Client: The target is a DUF2508 family protein from Paenibacillus: MKRLWHGAKKWGQWWNRKERERQEAIELDRLLLVQEIQKAHKEWVTAQLRFEYVMEKEQIDYAVFALEAAEKRFEMLLKQAKGMQITQAEVCAGRSMEGSS

The starting antibody Fv is: VH: EVQLLESGGGLVQPGGSLRLSCAASGFTFSTYTMSWVRQAPGKGLEWVSSINWNGVIIYYADSVKGRFTISRDNSKNTLYLQMNSLRAEDTAVYYCARFTARLDGSPDDQDVWGQGTTVTVSS VL: QAVLTQPASLSASPGASASLTCTLRSGISVLVKAIYWYQQKPGSPPQYLLRYLSDAYKQQGSGVPSRFSGSKDASANAGILLISGLQSEDEADYYCMIHHRLIFVFGGGTKLTVL

Structure prediction before any mutation:
Amino acid sequence: MKRLWHGAKKWGQWWNRKERERQEAIELDRLLLVQEIQKAHKEWVTAQLRFEYVMEKEQIDYAVFALEAAEKRFEMLLKQAKGMQITQAEVCAGRSMEGSS
Amino acid sequence: EVQLLESGGGLVQPGGSLRLSCAASGFTFSTYTMSWVRQAPGKGLEWVSSINWNGVIIYYADSVKGRFTISRDNSKNTLYLQMNSLRAEDTAVYYCARFTARLDGSPDDQDVWGQGTTVTVSS
Amino acid sequence: QAVLTQPASLSASPGASASLTCTLRSGISVLVKAIYWYQQKPGSPPQYLLRYLSDAYKQQGSGVPSRFSGSKDASANAGILLISGLQSEDEADYYCMIHHRLIFVFGGGTKLTVL
């Protein structure tokens, strides 16, 4: 009786640990996507500034391409966040915590 | 105080020309994109043209391409709009504006409008 | 289809709130556009109120009361100007604007009446 209970208890502890590890992996994936969105947002803002301050005509095509690519990447990541049901509040919350440090 | 002061408006016949000027003060004019926006009587705002800080990037609304020329003289802190082949539909108040895509929260980074100058194109 | 659509008019009572919308054309996501807002009173030039891209990237115009605020409704693909604690002097035309495809585009404007 006690031996069977020890085996079942170890089995239950193993299953509980595996479920916790799965949940932690899901939360890491969500965190990484939020961080990528914040990075893409900063890069898009930076690309707009770079375009505004183009020094020479030869740089225009590159600056336009970089700006459009940054905007498209940002939009694409936002679509991925929607597919993972990440809310705008979750993205803003991560940004707020960084702003306060 | 940041100020934009337009001049050069008036009455002109169709096919005529006008040159608008915008005198800028209270900010470093040579580092900002500048724009012209117009408003026909009783109508909304219509973007006309923009020019970046050094004049390398220039864009026009389709309605004015080939007829209007935006320029700037950074040594005089002045923005210009040369308007040729004027039409009745160009009748509007023309505003000089400082629009910026800067999103970093700089205090000098807000949009600014001039008082406007009136252009009337009439036979 | 217009790039930006605003309702032609809106009425609200003094002390109430008004929510002014600026809806972007299908194919242009509001989430990646900074929305600029301007107030215009009769006989006067437009005045800058604020711009809003996100809570991290926004700006209130100098001297603009905090009762004016920007936000977005992603499900409606719209920028929002919220005016709380409406006062009679808030009666004006309100325009939204975006920088799109390297040009600036204005909405048609909303006339706000405070009754």

Where do they meet?

Consultant: The site is mostly helical. The heavy chain (HC) covers the target's Val54–Glu56 loop and its flanks, while the light chain (LC) reaches target His41, Trp44, Phe51, Arg95 and the face from Val64 to Leu78. Numbering is sequential along each chain. All structures and outcomes here are computed, and none is measured.

Client: What does HC V56T do?

Consultant: It is predicted to diminish binding sharply. HC Val56, in CDR-H2, rests against target Glu56, Lys57 and Ile60; with threonine, no reliable pose emerges. The side chains are similar in size, so a hydroxyl probably suits this spot poorly.

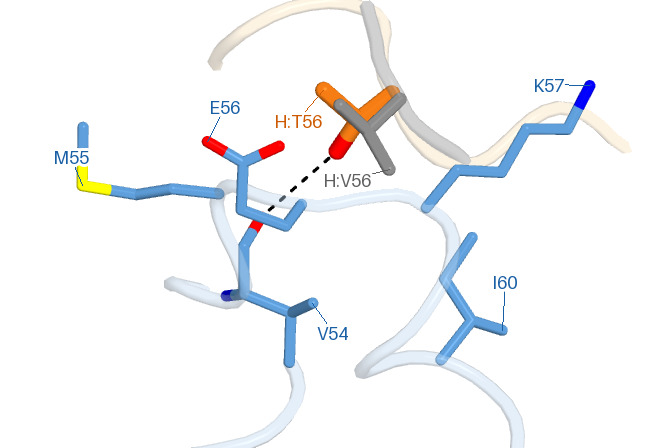
HC V56T near target Glu56, Lys57 and Ile60, with the old side chain gray, the new one orange and target residues blue. The close-ups each come from a single predicted structure, whose polar contacts are dashed; some don't hold up in repeat predictions, and the text doesn't count them.

Client: And HC V56D?

Consultant: It too is predicted to bind far worse, and cannot be placed with confidence. Although target Lys57 offers a nearby positive charge, both trials suggest that nonpolar packing matters more.

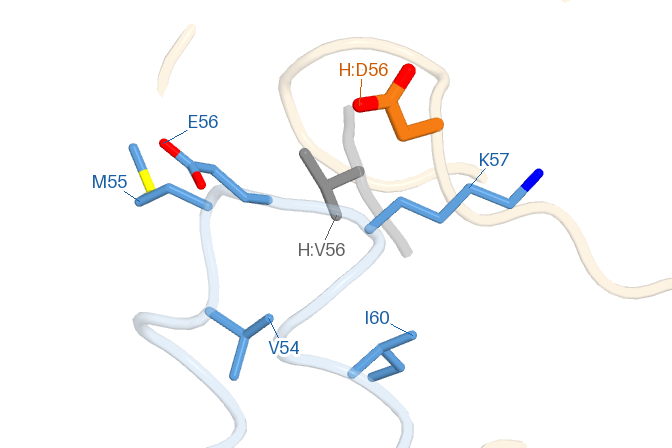
HC V56D near target Glu56, Lys57 and Ile60.

Client: How does LC V32Y fare?

Consultant: It is predicted to boost binding and becomes the current lead. In CDR-L1, valine touches target Glu71, Phe74 and Glu75, whereas tyrosine lies against Glu75 and Leu78, perhaps covering the helix better with its ring. LC Lys33 loses its salt bridge to target Glu71, LC Arg101 gains target Phe51, and LC Leu102 trades target Val64 for Glu52, so the benefit may not be purely local.

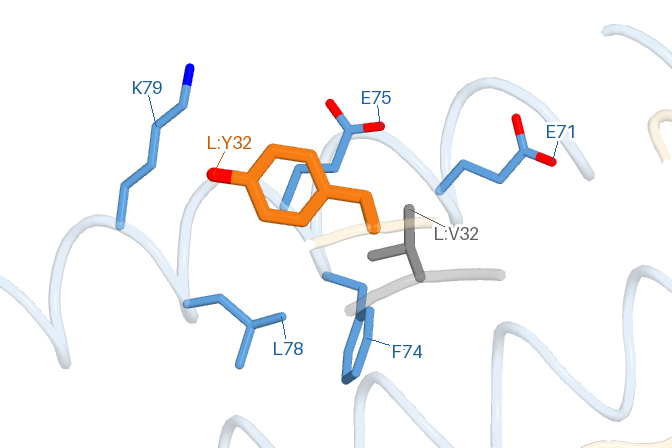
LC V32Y with target Glu71, Phe74, Glu75 and Leu78.

Client: What about LC S54L?

Consultant: It comes out ahead in the prediction and is carried forward. Serine in CDR-L2 only grazes target Gln88; leucine packs against both Gln88 and Leu78, plausibly because it offers a longer nonpolar surface. HC Leu103 also picks up target Val45.

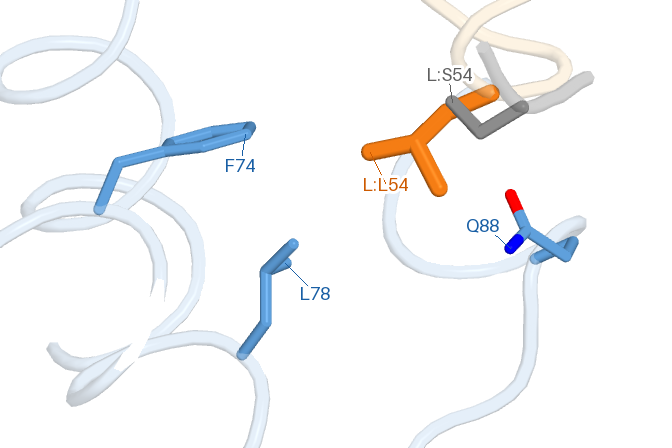
LC S54L with target Phe74, Leu78 and Gln88.

Client: And HC D104L, in CDR-H3?

Consultant: That variant is much less likely to bind, by the model. Aspartate just brushes target Val45; leucine finds no lasting contact, and the pose shifts.

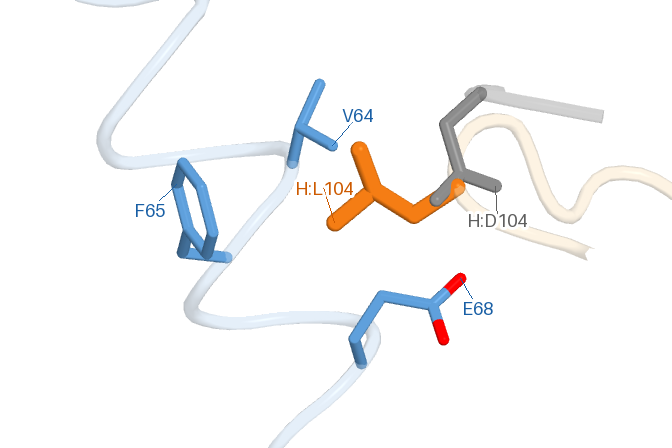
HC D104L with target Val64, Phe65 and Glu68, the earlier binder overlaid on the variant's pose.

Client: What happens with LC A56W?

Consultant: It is predicted to be harmful. In CDR-L2, tryptophan touches target Val91 and Cys92, as alanine already does. LC Tyr52 gains a hydrogen bond to target Gln88, but HC Leu103 loses target Val45. The bulk may unsettle the surrounding fit.

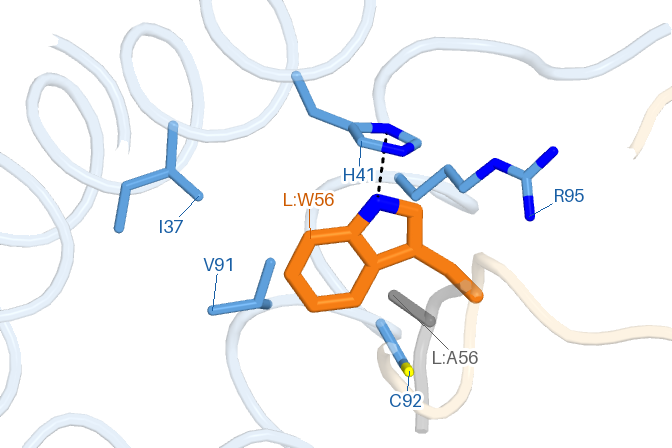
LC A56W with target Val91, Cys92 and Arg95.

Client: How about HC L103V?

Consultant: It is predicted to be harmless, though no improvement, so leucine stays. Valine keeps target Trp44 and gives up Val45, suggesting that the Val45 contact is dispensable.

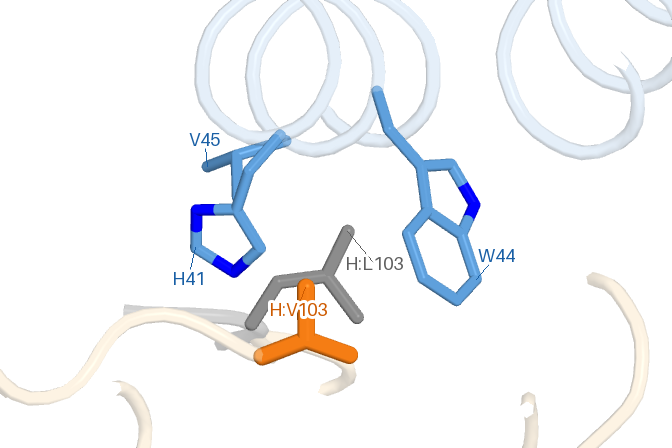
HC L103V with target His41, Trp44 and Val45.

Client: What does HC D104H give?

Consultant: It comes out far behind in the prediction. Aspartate's light touch on target Val45 gives way to a complex too uncertain for its contacts to be read.

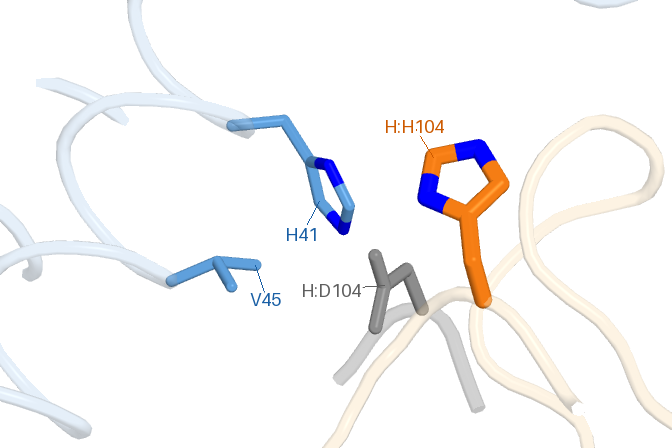
HC D104H, overlaid on the earlier design's pose, with target His41 and Val45.

Client: And HC D104F?

Consultant: This is also predicted to diminish binding greatly. Phenylalanine does reach target His41, while HC Leu103 loses target Val45. The contacts don't explain so large a drop. Since all three replacements fare badly, aspartate may support the shape of CDR-H3.

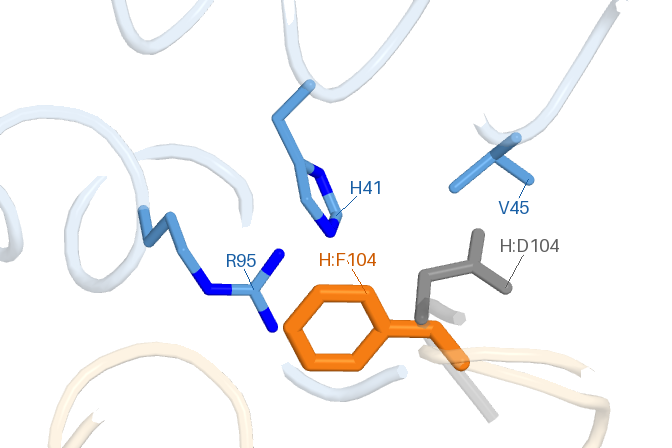
HC D104F with target His41, Val45 and Arg95.

Client: What of HC A101Q?

Consultant: Predicted binding is about the same, and alanine stays. Glutamine turns a glancing contact with target Gln48 into packing, and HC Leu103 gains a backbone hydrogen bond to target His41. LC Ala56 loses target Val91, however, so the changes may cancel.

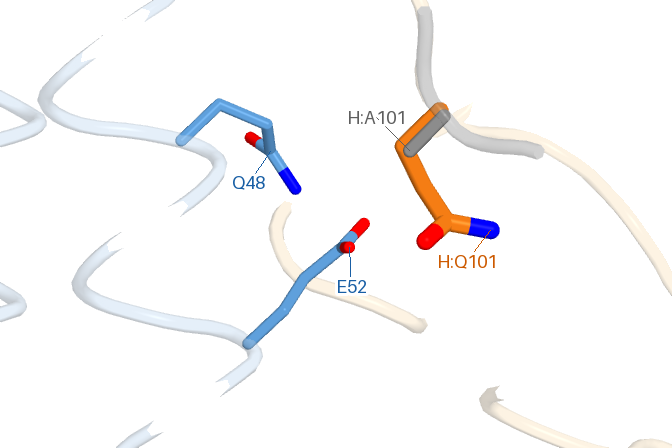
HC A101Q with target Gln48 and Glu52.

Client: How does LC L53W do?

Consultant: It is predicted to bind worse. Tryptophan keeps leucine's contacts with target Trp44 and Phe74 and adds His41, but LC Ala56 parts from target Val91. The larger ring may nudge CDR-L2 out of place.

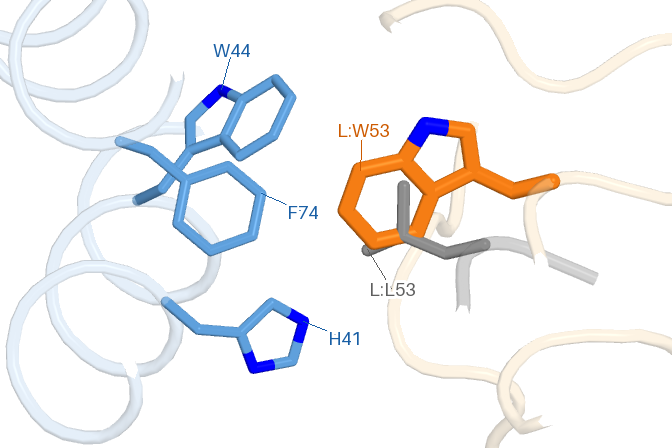
LC L53W with target His41, Trp44 and Phe74.

Client: And LC H100K, in CDR-L3?

Consultant: This variant is more likely to bind, by the model, and becomes the current lead. Histidine scarcely reaches target Glu71, whereas the longer, positively charged lysine forms a salt bridge with it, the likely source of the gain. LC Arg101 also adds a backbone hydrogen bond to target Gln48, while LC Leu54 loosens from target Gln88.

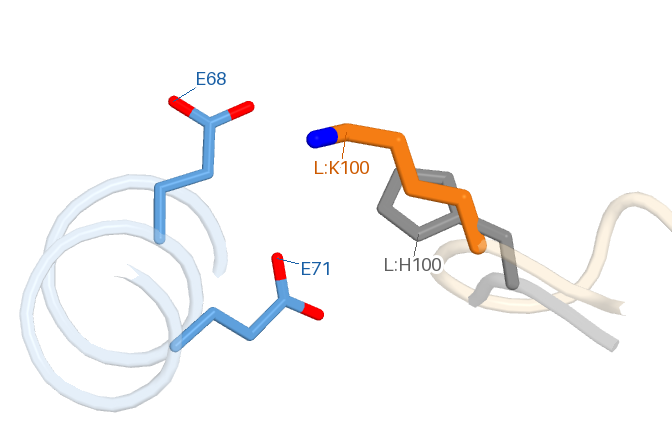
LC H100K with target Glu68 and Glu71.

Client: What about LC K100R?

Consultant: It comes out level in the prediction, so lysine stays. The salt bridge moves from target Glu71 to Glu68, and LC Leu53 gains packing with target Trp44. Either glutamate seems a suitable partner for a long, positive side chain.

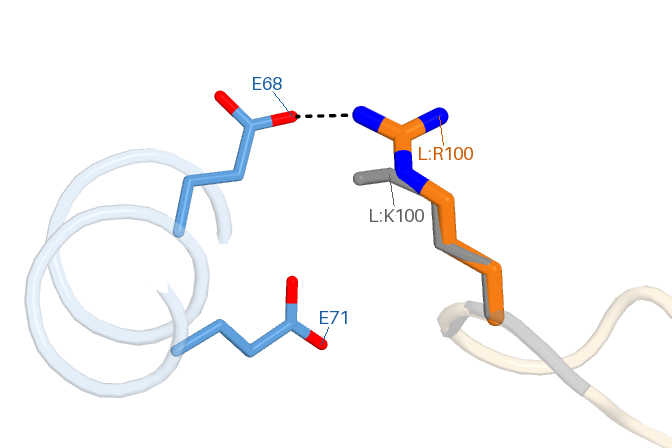
LC K100R with target Glu68 and Glu71.

Client: What does HC G55S do?

Consultant: It is predicted to be harmless, but is not kept. Neither glycine nor serine at this CDR-H2 position holds a contact with the target.

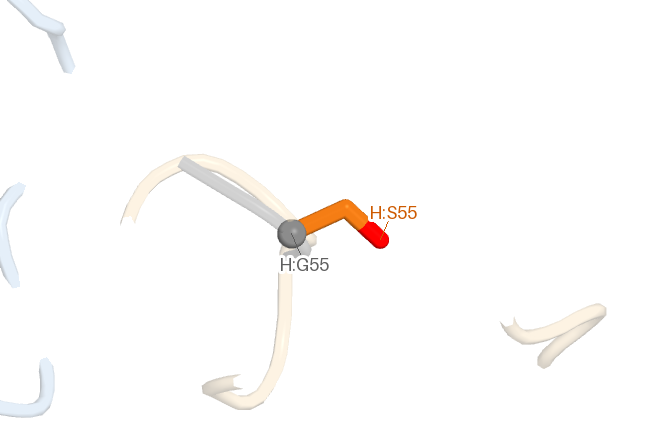
HC G55S, with no target residue close enough to draw.

Client: And HC D111A?

Consultant: Predicted binding hardly moves, and the current lead stands. This CDR-H3 position has no stable target contact before or after, so its charge appears unnecessary for the interface.

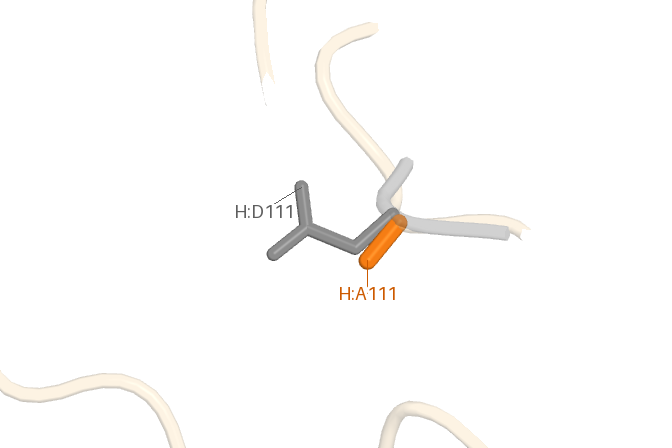
HC D111A, with no target residue within drawing range.

Client: How does HC G105F fare?

Consultant: It is about as likely to bind, by the model, and is left out. Glycine has no consistent contact, and phenylalanine merely skims target His41. LC Leu54 regains target Gln88, while LC Arg101 loses its hydrogen bond to target Gln48.

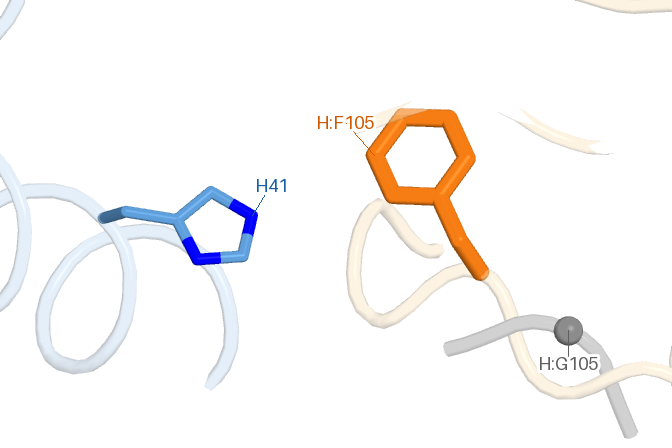
HC G105F with target His41.

Client: What about LC L54A?

Consultant: It is predicted to diminish binding, so leucine stays. In the current lead, leucine only lightly touches target Phe74, Leu78 and Gln88; alanine retains just the Gln88 touch. LC Leu53 trades target Phe74 for Trp44, LC Ala56 loses target Val91, and HC Arg102 loses target Leu49. Leucine may help seat its neighbours.

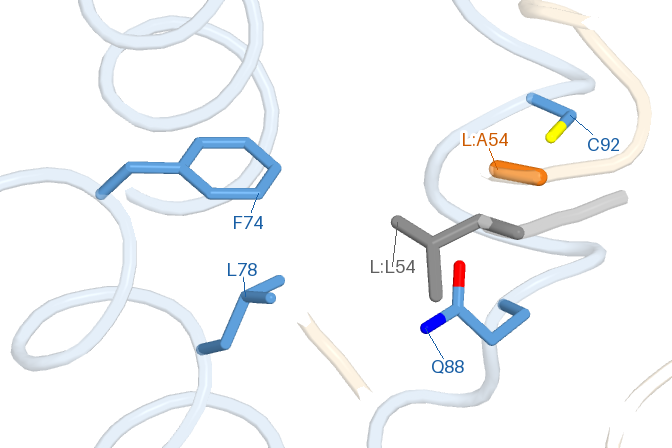
LC L54A with target Phe74, Leu78 and Gln88.

Client: Which design is best overall?

Consultant: The one carrying LC V32Y/S54L/H100K, with HC unchanged. It is predicted to bind far better than the start, with a confidently modelled interface. Its sequence is: VH: EVQLLESGGGLVQPGGSLRLSCAASGFTFSTYTMSWVRQAPGKGLEWVSSINWNGVIIYYADSVKGRFTISRDNSKNTLYLQMNSLRAEDTAVYYCARFTARLDGSPDDQDVWGQGTTVTVSS VL: QAVLTQPASLSASPGASASLTCTLRSGISVLYKAIYWYQQKPGSPPQYLLRYLLDAYKQQGSGVPSRFSGSKDASANAGILLISGLQSEDEADYYCMIHKRLIFVFGGGTKLTVL

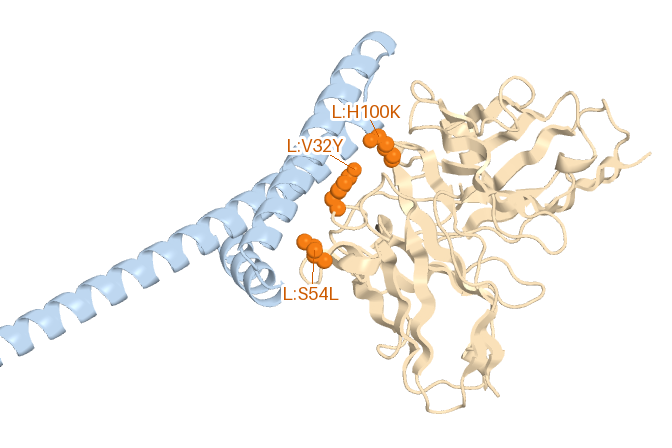
The whole complex, with the target pale blue, the binder pale orange and the LC V32Y/S54L/H100K side chains as orange spheres.

Client: What does this target want from a binder?

Consultant: On LC, the predictions favor an aromatic ring at position 32 against target Phe74 and Glu75, leucine over smaller residues at position 54 near target Leu78, and lysine or arginine at position 100 facing target Glu71 or Glu68.

On HC, they favor keeping Asp104, despite its faint contact, and nonpolar Val56 beside target Ile60. Either leucine or valine serves at HC position 103 against target Trp44. HC Asn52, Trp53 and Asn54 hydrogen-bond to the backbone in and beside the target's loop, though no trial tests them.

The predictions argue against polar substitutions for HC Val56 and against tryptophan at LC positions 53 and 56. Added bulk seems to help only where the site has room, and an extra contact alone does not mean better predicted binding.